The target is a DUF960 domain-containing protein from Eubacteriales: MFDRERYLTKGVAKEIEVEMQILLWSLVDNLQPPKDYLQVFELLKLSNGSTRIVHTQEEPEYRSEISVDIEVSKERLKIFIIDSGEYSTMLLSSEY

The starting antibody Fv, with VH and VL each numbered sequentially, is: VH: EVQLQQSGAELVKPGASVKLSCTASGFIITFFFMHWVKQRPEQGLEWIGRISARKGKQKYDPKFQGKATITADTSSNTAYLQLSSLTSEDTAVYYCARFDSSFYWGQGTTLTVSS VL: DIVLTQSQKFMSTSVGDRVSVTCKASQNVGRELAWYQQKPGQSPKALIYSASRRASGVPDRFTGSGSGTDFTLTISNVQSEDLAEYFCQQLYGVSFTFGGGTKLEIK

Backbone model:
């Protein structure tokens, strides 16, 4: 799962820096199997200048919070990484 | 498994400088903040500063501005703390850490400043 | 710097008791507060983050509460292995300052 071709939407390309894209994929790669087909990321701009990433999946239940120095343009963004079998896609939750 | 492995104990003379190291395994420091903390028995835990490893940008507690220099080498996955113009007040245990929901700490490095 | 005050420097309790450790911030830090346990000769170990969320592997008897300036770590059903020093840390400001610590003794 998540081991085939990887795509991202134009919305992600516009809103999310390349370093953040790489990091979000790596968080999925480092997750212990089994993995849910839907990986959820909430990106929150913090007052101390860092960005909080809240990573969740439903089955099995998983949650982590990390802080990084990669900027986001909005106070809050929600990103999905979805495995469709033959490929995986990173997209804004608004594009779902 | 995440580990932060720190360099060994140091015994140094007043006026000298020292460079302590912290090597990460189980994650790549590039995207994270790496922190340094000083601990003395009667003074508790003091936050020294942090570095964004990918940007090379530091933030320091004002008490350590000019005393401490934090650097990082992403190719060796290692953060460094350099302390200058050492005095007996710099005798302490120094920790590196990553502060997020998992909170990883190194094992600590004892620095002794003695004539 | 944001100053964190732990007014109780020492506390004494017995196995099975409930104890509360307090932390007061000099300004509003929202929920950006962590609690640590440190045993002699060891690195600090995180218990609570974001004021009330338990770190992975931390027993249910450790609970965090509060927001803004007043925070509490509560240890229910105290065990002999809870003999340690407990610190708060704020992660809101530019500097990530710590409280002075509270040493818990078990009778």
């Amino acid at each position: 799962m998540f081991d085939r071709e990887r795509y991202l939407t134009k919305g992600v390309a516009k809103e999310i820096e390349v370093e953040m894209q790489i990091l979000l994929w790596s968080l999925v790669d480092n997750l212990q199997p089994p993995k849910d087909y839907l990986q959820v990321f909430e990106l929150l701009k913090l007052s101390n200048g860092s960005t909080r990433i809240v990573h969740t999946q439903e089955e099995p239940e998983y949650r982590s919070e990390i802080s990084v120095d990669i900027e986001v343009s909005k106070e809050r963004l929600k990103i999905f990484i979805i495995d469709s079998g033959e490929y995986s896609t990173m997209l804004l939750s608004s594009e779902y | 498994e995440v580990q932060l492995q720190q360099s060994g104990a140091e015994l140094v003379k007043p006026g000298a400088s020292v460079k302590l190291s912290c090597t990460a395994s189980g994650f790549i420091i590039t995207f994270f903040f790496m922190h340094w903390v000083k601990q003395r028995p009667e003074q508790g835990l003091e936050w020294i500063g942090r570095i964004s490893a990918r940007k090379g940008k530091q933030k320091y507690d004002p008490k350590f501005q000019g005393k401490a220099t934090i650097t990082a080498d992403t190719s060796s996955n290692t953060a460094y703390l350099q302390l200058s113009s050492l005095t007996s007040e710099d005798t302490a245990v120094y920790y590196c850490a990553r502060f997020d929901s998992s909170f990883y700490w190194g094992q600590g490095t004892t620095l002794t400043v003695s004539s | 710097d944001i100053v964190l005050t732990q007014s109780q420097k020492f506390m004494s309790t017995s196995v099975g008791d409930r104890v509360s450790v307090t932390c007061k911030a000099s300004q509003n830090v929202g929920r950006e507060l962590a609690w640590y346990q440190q045993k002699p000769g060891q690195s600090p170990k995180a218990l609570i983050y974001s004021a009330s969320r338990r770190a992975s592997g931390v027993p249910d008897r450790f609970t965090g509460s509060g927001s803004g300036t007043d925070f509490t770590l509560t240890i229910s059903n105290v065990q002999s292995e809870d003999l340690a020093e407990y610190f708060c840390q704020q992660l809101y400001g530019v500097s990530f300052t710590f409280g002075g610590g509270t040493k818990l003794e078990i009778k």

All structures and binding outcomes here are computer predictions, not measurements.

What happens with isoleucine in place of VH Phe32 and glutamine in place of VH Arg50? Phe32 rests against the target's Ile66, while Arg50 only grazes its Asn48. The modelled interface deteriorates sharply, and no reliable binding arrangement emerges. A branched side chain may fit less well than the flat ring, but either change could be responsible.

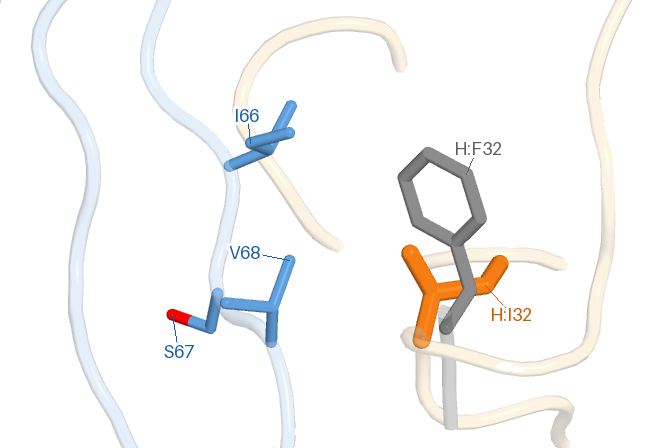
Isoleucine in place of VH Phe32 near target Ile66, Ser67 and Val68, with the old side chain gray, the new one orange and the target's residues blue. Here and below, any dashes link polar atoms that lie close in one sampled model; some don't hold up in repeat predictions, and the text doesn't count them.

How about lysine in place of VH Ser52, with asparagine in place of VH Arg98? Ser52 hydrogen-bonds to the target's Asp69, and Arg98 brushes its Ile66. The pair is expected to reduce affinity greatly, and the Fv cannot be placed with confidence. Lysine's charge complements aspartate, but its length may not suit the site, or Arg98 may be needed to support CDR-H3.

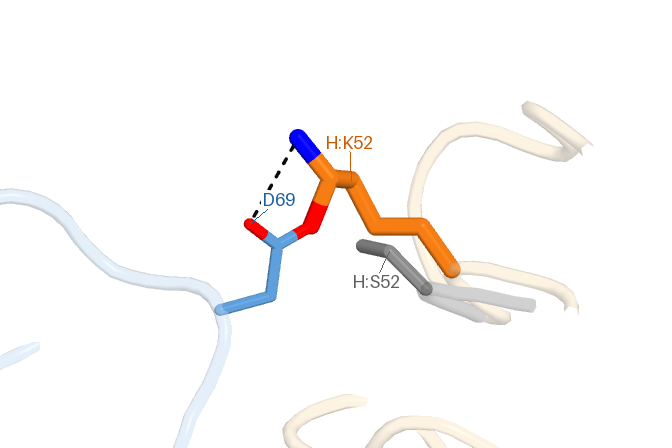
Lysine in place of VH Ser52, beside target Asp69.

What comes of leucine in place of VH Phe33 and glycine in place of VH Arg50? Phe33 spreads across the target's Ser50, Ser67, Val68 and Asp69, while Arg50 lies at the fringe of its Asn48. The modelled interface deteriorates. Leu33 reaches only Asp69, and Gly50 makes no lasting contact. Lost coverage of the target's strands is a plausible cause, though the changes cannot be separated.

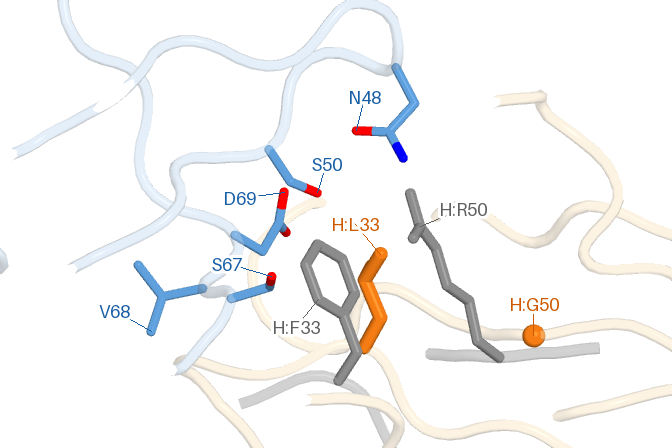
Leucine in place of VH Phe33 and glycine in place of VH Arg50, with target Asn48, Ser50, Ser67, Val68 and Asp69.

On the other chain, what follows from histidine in place of VL Tyr49 and proline in place of VL Tyr92? The framework's Tyr49 lies against target Glu65, and Tyr92, in CDR-L3, against target Ser47. A large drop in affinity is expected, with no dependable structure for the complex. Histidine offers a smaller ring, and proline restricts the backbone and removes its amide hydrogen, so either might unsettle the fit.

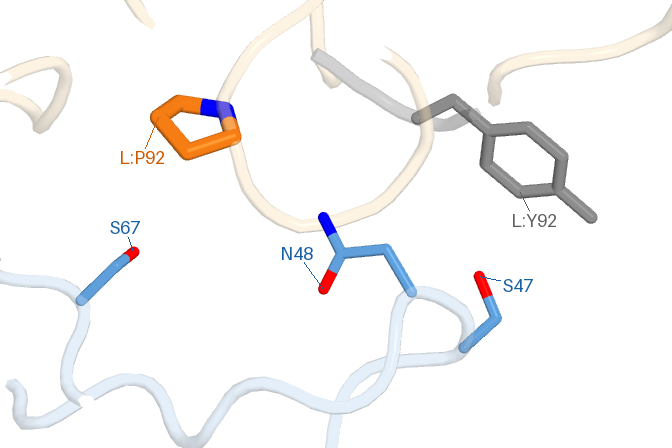
Proline in place of VL Tyr92, overlaid on the earlier design's pose, with target Ser47, Asn48 and Ser67.

What does glutamate in place of VL Leu91 do? This CDR-L3 leucine hydrogen-bonds through its backbone to the target's Asn48. The modelled interface improves, making this the best design so far. Glu91 keeps that bond, while VL Val94 now meets target Asn48 and VH Asp100 meets target Ser67. Since glutamate adds no contact of its own, it may help indirectly, by adjusting how the neighbouring loops sit.

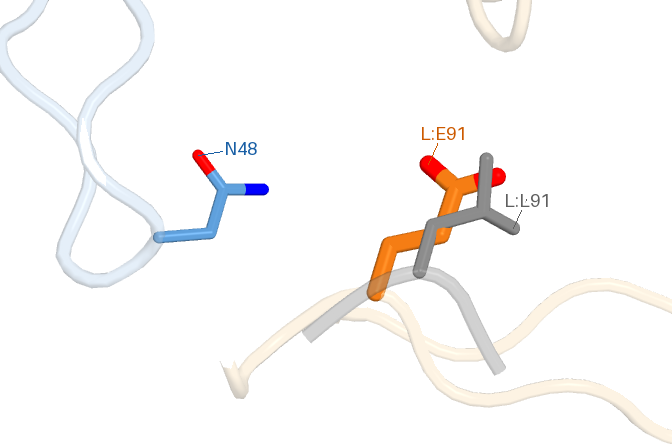
Glutamate in place of VL Leu91, next to target Asn48.

With Glu91 retained, what is the effect of alanine in place of VH Phe103? This CDR-H3 residue has no consistent contact with the target. The change is expected to enhance affinity and joins the best design so far. Ala103 also stays clear of the target, but VL Ser50 gains a hydrogen bond to target Arg52, and VL Tyr92 pairs its backbone with that of target Asn48. VH Ser101 loses its backbone pairing with target Glu65. Removing the ring perhaps lets the two variable domains settle differently.

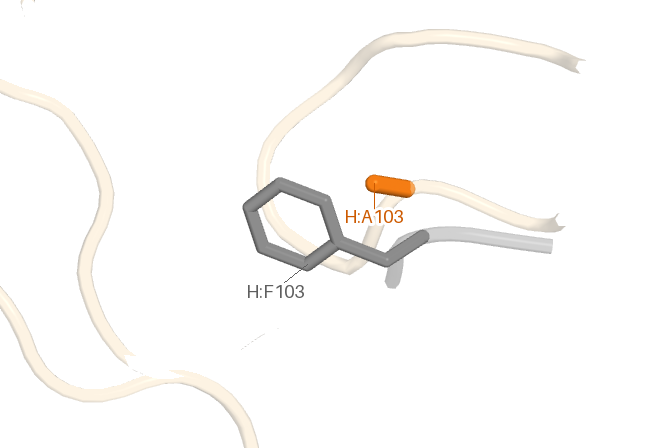
Alanine in place of VH Phe103, with no target residue near enough to show.

How does the design take tryptophan in place of VH Phe33 and threonine in place of VL Tyr49? Phe33 now covers the target's Gly49, Ser50 and Asp69, and Tyr49 still meets its Glu65. The modelled interface deteriorates severely. Trp33 touches only Asp69, Thr49 loses hold of the target, and the bonds just gained by VL Ser50 and Tyr92 disappear. Tryptophan may fit its site poorly and threonine may be too short, but their shares of the loss are unknown.

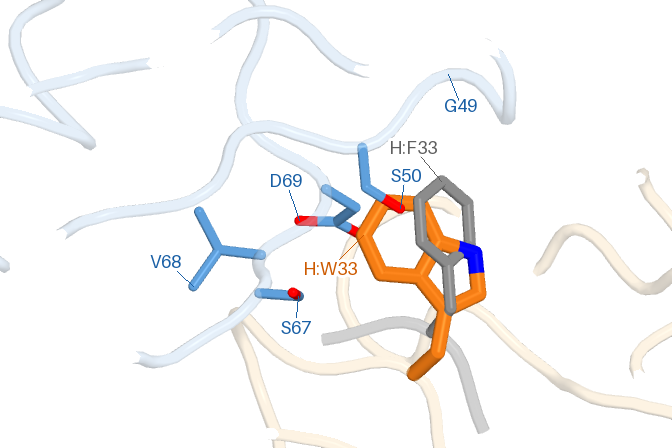
Tryptophan in place of VH Phe33, with target Gly49, Ser50, Ser67, Val68 and Asp69.

Suppose CDR-H1 has lysine in place of VH Phe31 and asparagine in place of VH Phe33? Phe31 leans on the target's helical Glu19 and on its Ile70, and pairs backbones with its Asp69. Phe33 lies over target Gly49, Ser50 and Asp69. Affinity is expected to fall steeply, and the prediction settles on no trustworthy complex. Together the polar replacements probably strip away too much nonpolar surface, even though lysine could in principle pair with Glu19.

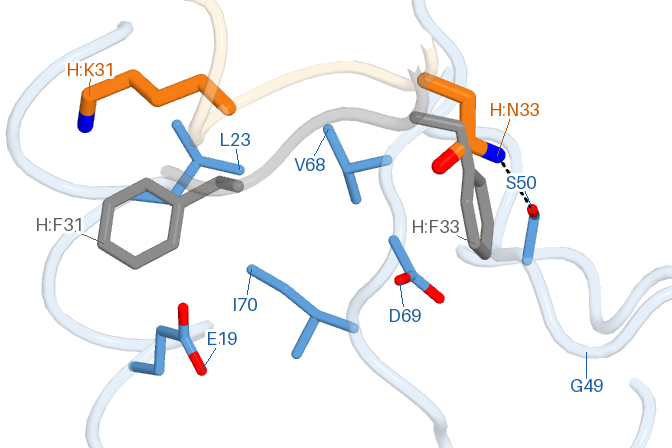
Lysine in place of VH Phe31 and asparagine in place of VH Phe33, with target Glu19, Leu23, Gly49, Ser50, Val68, Asp69 and Ile70.

What about histidine in place of VH Asp100? This CDR-H3 aspartate sits against the target's Ile66 and Ser67. The modelled interface deteriorates. His100 hydrogen-bonds to target Arg52 and Glu65 and touches Arg52 and Ser67, but it leaves Ile66. VH Phe32 also loses target Ile66, and VL Ser50 loses its bond to target Arg52. The new bonds apparently do not make up for the disturbed packing or the missing negative charge.

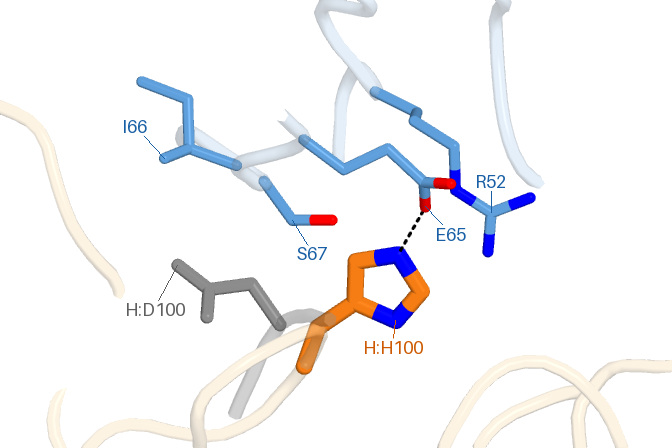
Histidine in place of VH Asp100, among target Arg52, Glu65, Ile66 and Ser67.

Where do leucine in place of VH Phe31 and serine in place of VL Gly93 lead? Phe31 contacts the target's Glu19 and Ile70 and the backbone of its Asp69, while Gly93 just skims its Asn48. The modelled interface improves, and both changes enter the best design so far. Leu31 keeps Ile70 and the backbone bond but leaves Glu19, and Ser93 remains marginal. VH Arg54 trades its salt bridge with target Asp69 for one with Glu19, and VL Ser50 releases target Arg52. The smaller leucine may give Arg54 access to the helix, though serine could also contribute by stiffening CDR-L3.

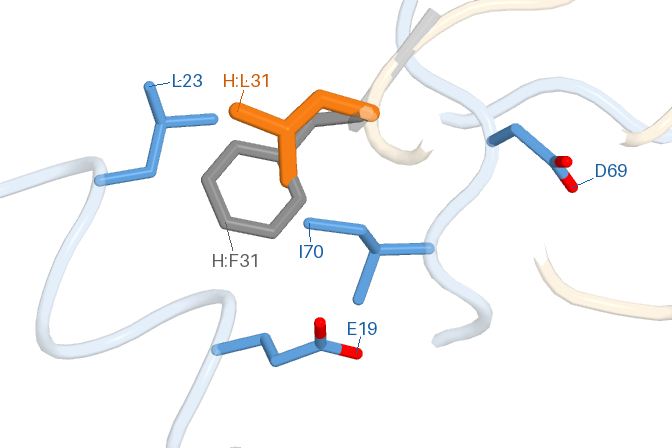
Leucine in place of VH Phe31, with target Glu19, Leu23, Asp69 and Ile70.

What results from methionine in place of VH Phe32 and asparagine in place of VH Asp100? Phe32 now spans the target's Ile66, Ser67 and Val68, and Asp100 adjoins its Ile66 and Ser67. This is expected to reduce affinity. Met32 retains only Val68, while Asn100 keeps Ser67 and hydrogen-bonds to target Asn48. VH Ser101 gains a hydrogen bond to target Glu65, but VL Arg53 loses its salt bridge there. Losing the ring, the charge or both could explain the decline.

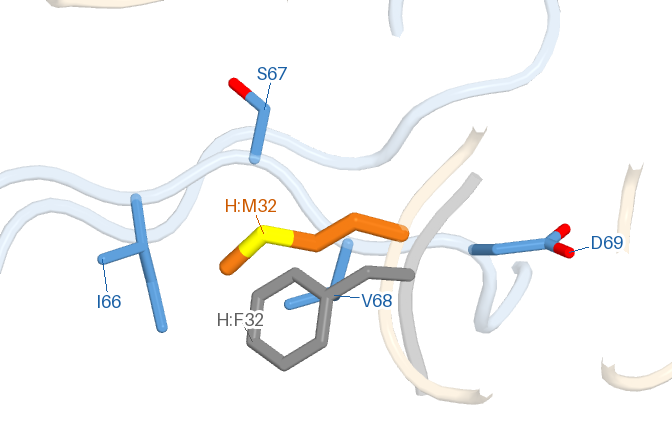
Methionine in place of VH Phe32, alongside target Ile66, Ser67, Val68 and Asp69.

And tyrosine in place of VH Asp100, which again starts out against the target's Ile66 and Ser67? The modelled interface deteriorates. Tyr100 lies against target Asn48, Ser50 and Ser67, while VH Phe32 loses target Ile66 and VL Phe96 loses target Asn48. As with histidine, a ring without negative charge seems to win its contacts at its neighbours' expense.

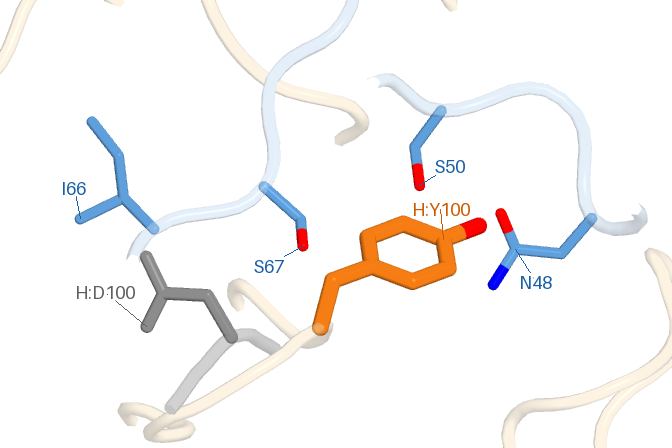
Tyrosine in place of VH Asp100, with target Asn48, Ser50, Ile66 and Ser67.

What is the outcome of leucine in place of VH Phe32, whose ring lies along target Ile66, Ser67 and Val68? This single change is expected to reduce affinity sharply. Leu32 holds only Ile66. VH Leu31 loses its backbone bond to target Asp69, and VH Arg54 its salt bridge to target Glu17. VH Phe33 shifts from target Gly49 toward Val68, and VH Ser52 and Lys55 close in on target Asp69. Being hydrophobic appears insufficient here: the broad ring probably aligns CDR-H1 along the strand.

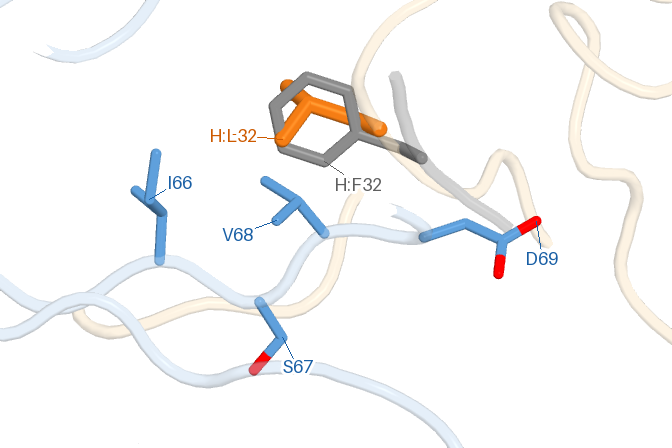
Leucine in place of VH Phe32, facing target Ile66, Ser67, Val68 and Asp69.

In CDR-H2, what happens with threonine in place of both VH Ser52 and VH Arg54? Ser52 hydrogen-bonds to the target's Asp69, while Arg54 lies against that residue and forms salt bridges with target Glu17 and Glu19. The modelled interface deteriorates greatly. Thr52 preserves the hydrogen bond, but Thr54 has no stable contact, and VH Lys55 loses its salt bridge to target Glu71. VH Phe32 and Phe33 also cover less of the target. Lost charge pairing with this acidic patch is a likely cause, although Thr52 may share the blame.

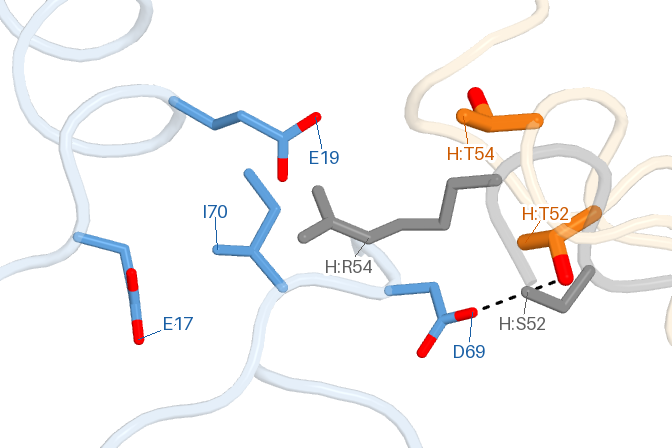
Threonine in place of VH Arg54 and VH Ser52, with target Glu17, Glu19, Asp69 and Ile70.

What if threonine in place of VH Ser52 comes instead with leucine in place of VH Ala53? The serine bonds to target Asp69, which the alanine scarcely reaches. Again a large loss of affinity is expected. Thr52 bonds to and presses against Asp69, while Leu53 finds no regular partner. VH Asp100 and Ser101 gain bonds to the target's backbone, but VH Phe32 loses target Ser67 and VH Phe33 slides from target Gly49 toward Val68. Both Thr52 variants lose those Ser67 and Gly49 contacts, hinting at crowding by its extra methyl group, though neither tests it alone.

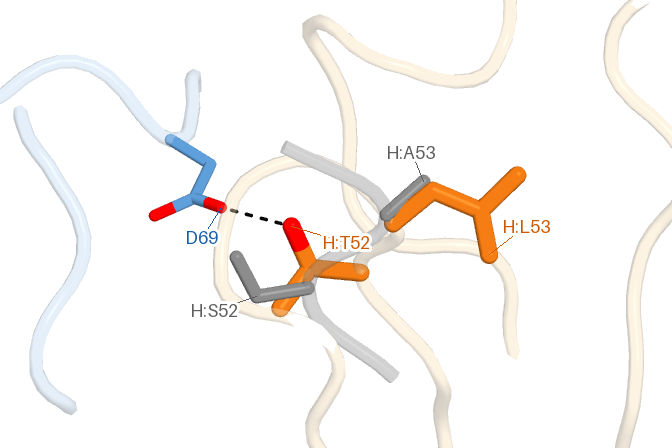
Threonine in place of VH Ser52 and leucine in place of VH Ala53, near target Asp69.

How does glutamate in place of VH Asp100 fare, given aspartate's contacts with target Ile66 and Ser67? The modelled interface is essentially unchanged in quality, and the best design so far keeps aspartate. Glu100 stays against Ser67, leaves Ile66 and hydrogen-bonds to target Asn48 and Ser50. VH Ser101 moves its hydrogen bond from the backbone of target Glu65 to the side chain. Of the replacements tried here, only this acidic one holds level, suggesting that negative charge matters, perhaps because target Arg52 is nearby.

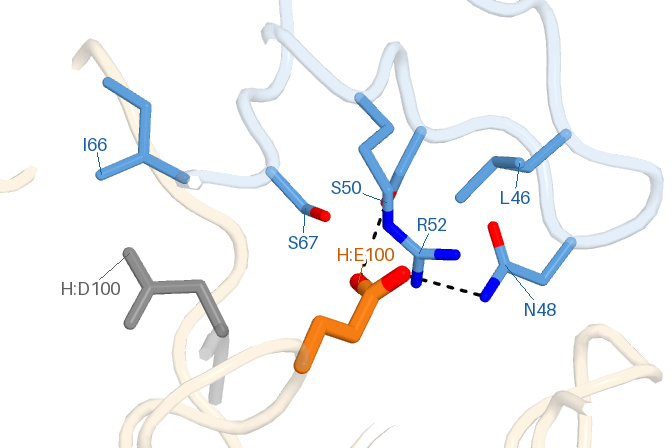
Glutamate in place of VH Asp100, with target Leu46, Asn48, Ser50, Arg52, Ile66 and Ser67.

The best design overall carries VH Leu31 and Ala103 with VL Glu91 and Ser93. Its modelled interface is confidently predicted and greatly improved over the start.

Its sequence is: VH: EVQLQQSGAELVKPGASVKLSCTASGFIITLFFMHWVKQRPEQGLEWIGRISARKGKQKYDPKFQGKATITADTSSNTAYLQLSSLTSEDTAVYYCARFDSSAYWGQGTTLTVSS VL: DIVLTQSQKFMSTSVGDRVSVTCKASQNVGRELAWYQQKPGQSPKALIYSASRRASGVPDRFTGSGSGTDFTLTISNVQSEDLAEYFCQQEYSVSFTFGGGTKLEIK

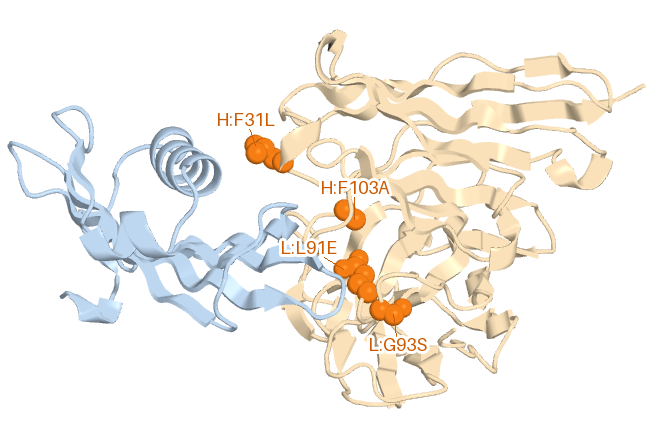
The whole final complex, with the target pale blue, the binder pale orange and the side chains that differ from the start as orange spheres.

So what does this target want from a binder? Along its strands, the predictions favor phenylalanine at VH 32, covering target Ile66 to Val68, and at VH 33, over target Gly49, Ser50 and Asp69. The evidence is firmest at 32, since 33 was only changed in pairs. VH 31 accommodates leucine, against target Ile70 and with its backbone bonded to Asp69. The target's acidic patch appears to suit a small hydrogen-bonding serine at VH 52 for Asp69, and long positive side chains at VH 54 and 55 for Glu17, Glu19 and Glu71. VH 100 does best with an acid.

On the VL side, the favored design pairs Glu32 with target Arg52 and sets Tyr49 and Arg53 against target Glu65. Its CDR-L3 holds the target's Ser47 and Asn48 loop through the backbones of Glu91 and Tyr92, helped by Val94 and Phe96. Away from the target, alanine is favored over phenylalanine at VH 103.

The predictions argue against aliphatic replacements for VH Phe32, rings at VH 100 and, less certainly, replacing VH Phe33 or the VL tyrosines, adding bulk at VH 52 and 53, or removing the charge at VH 54. They also caution against accepting a new hydrogen bond at the cost of the packing and salt bridges around it.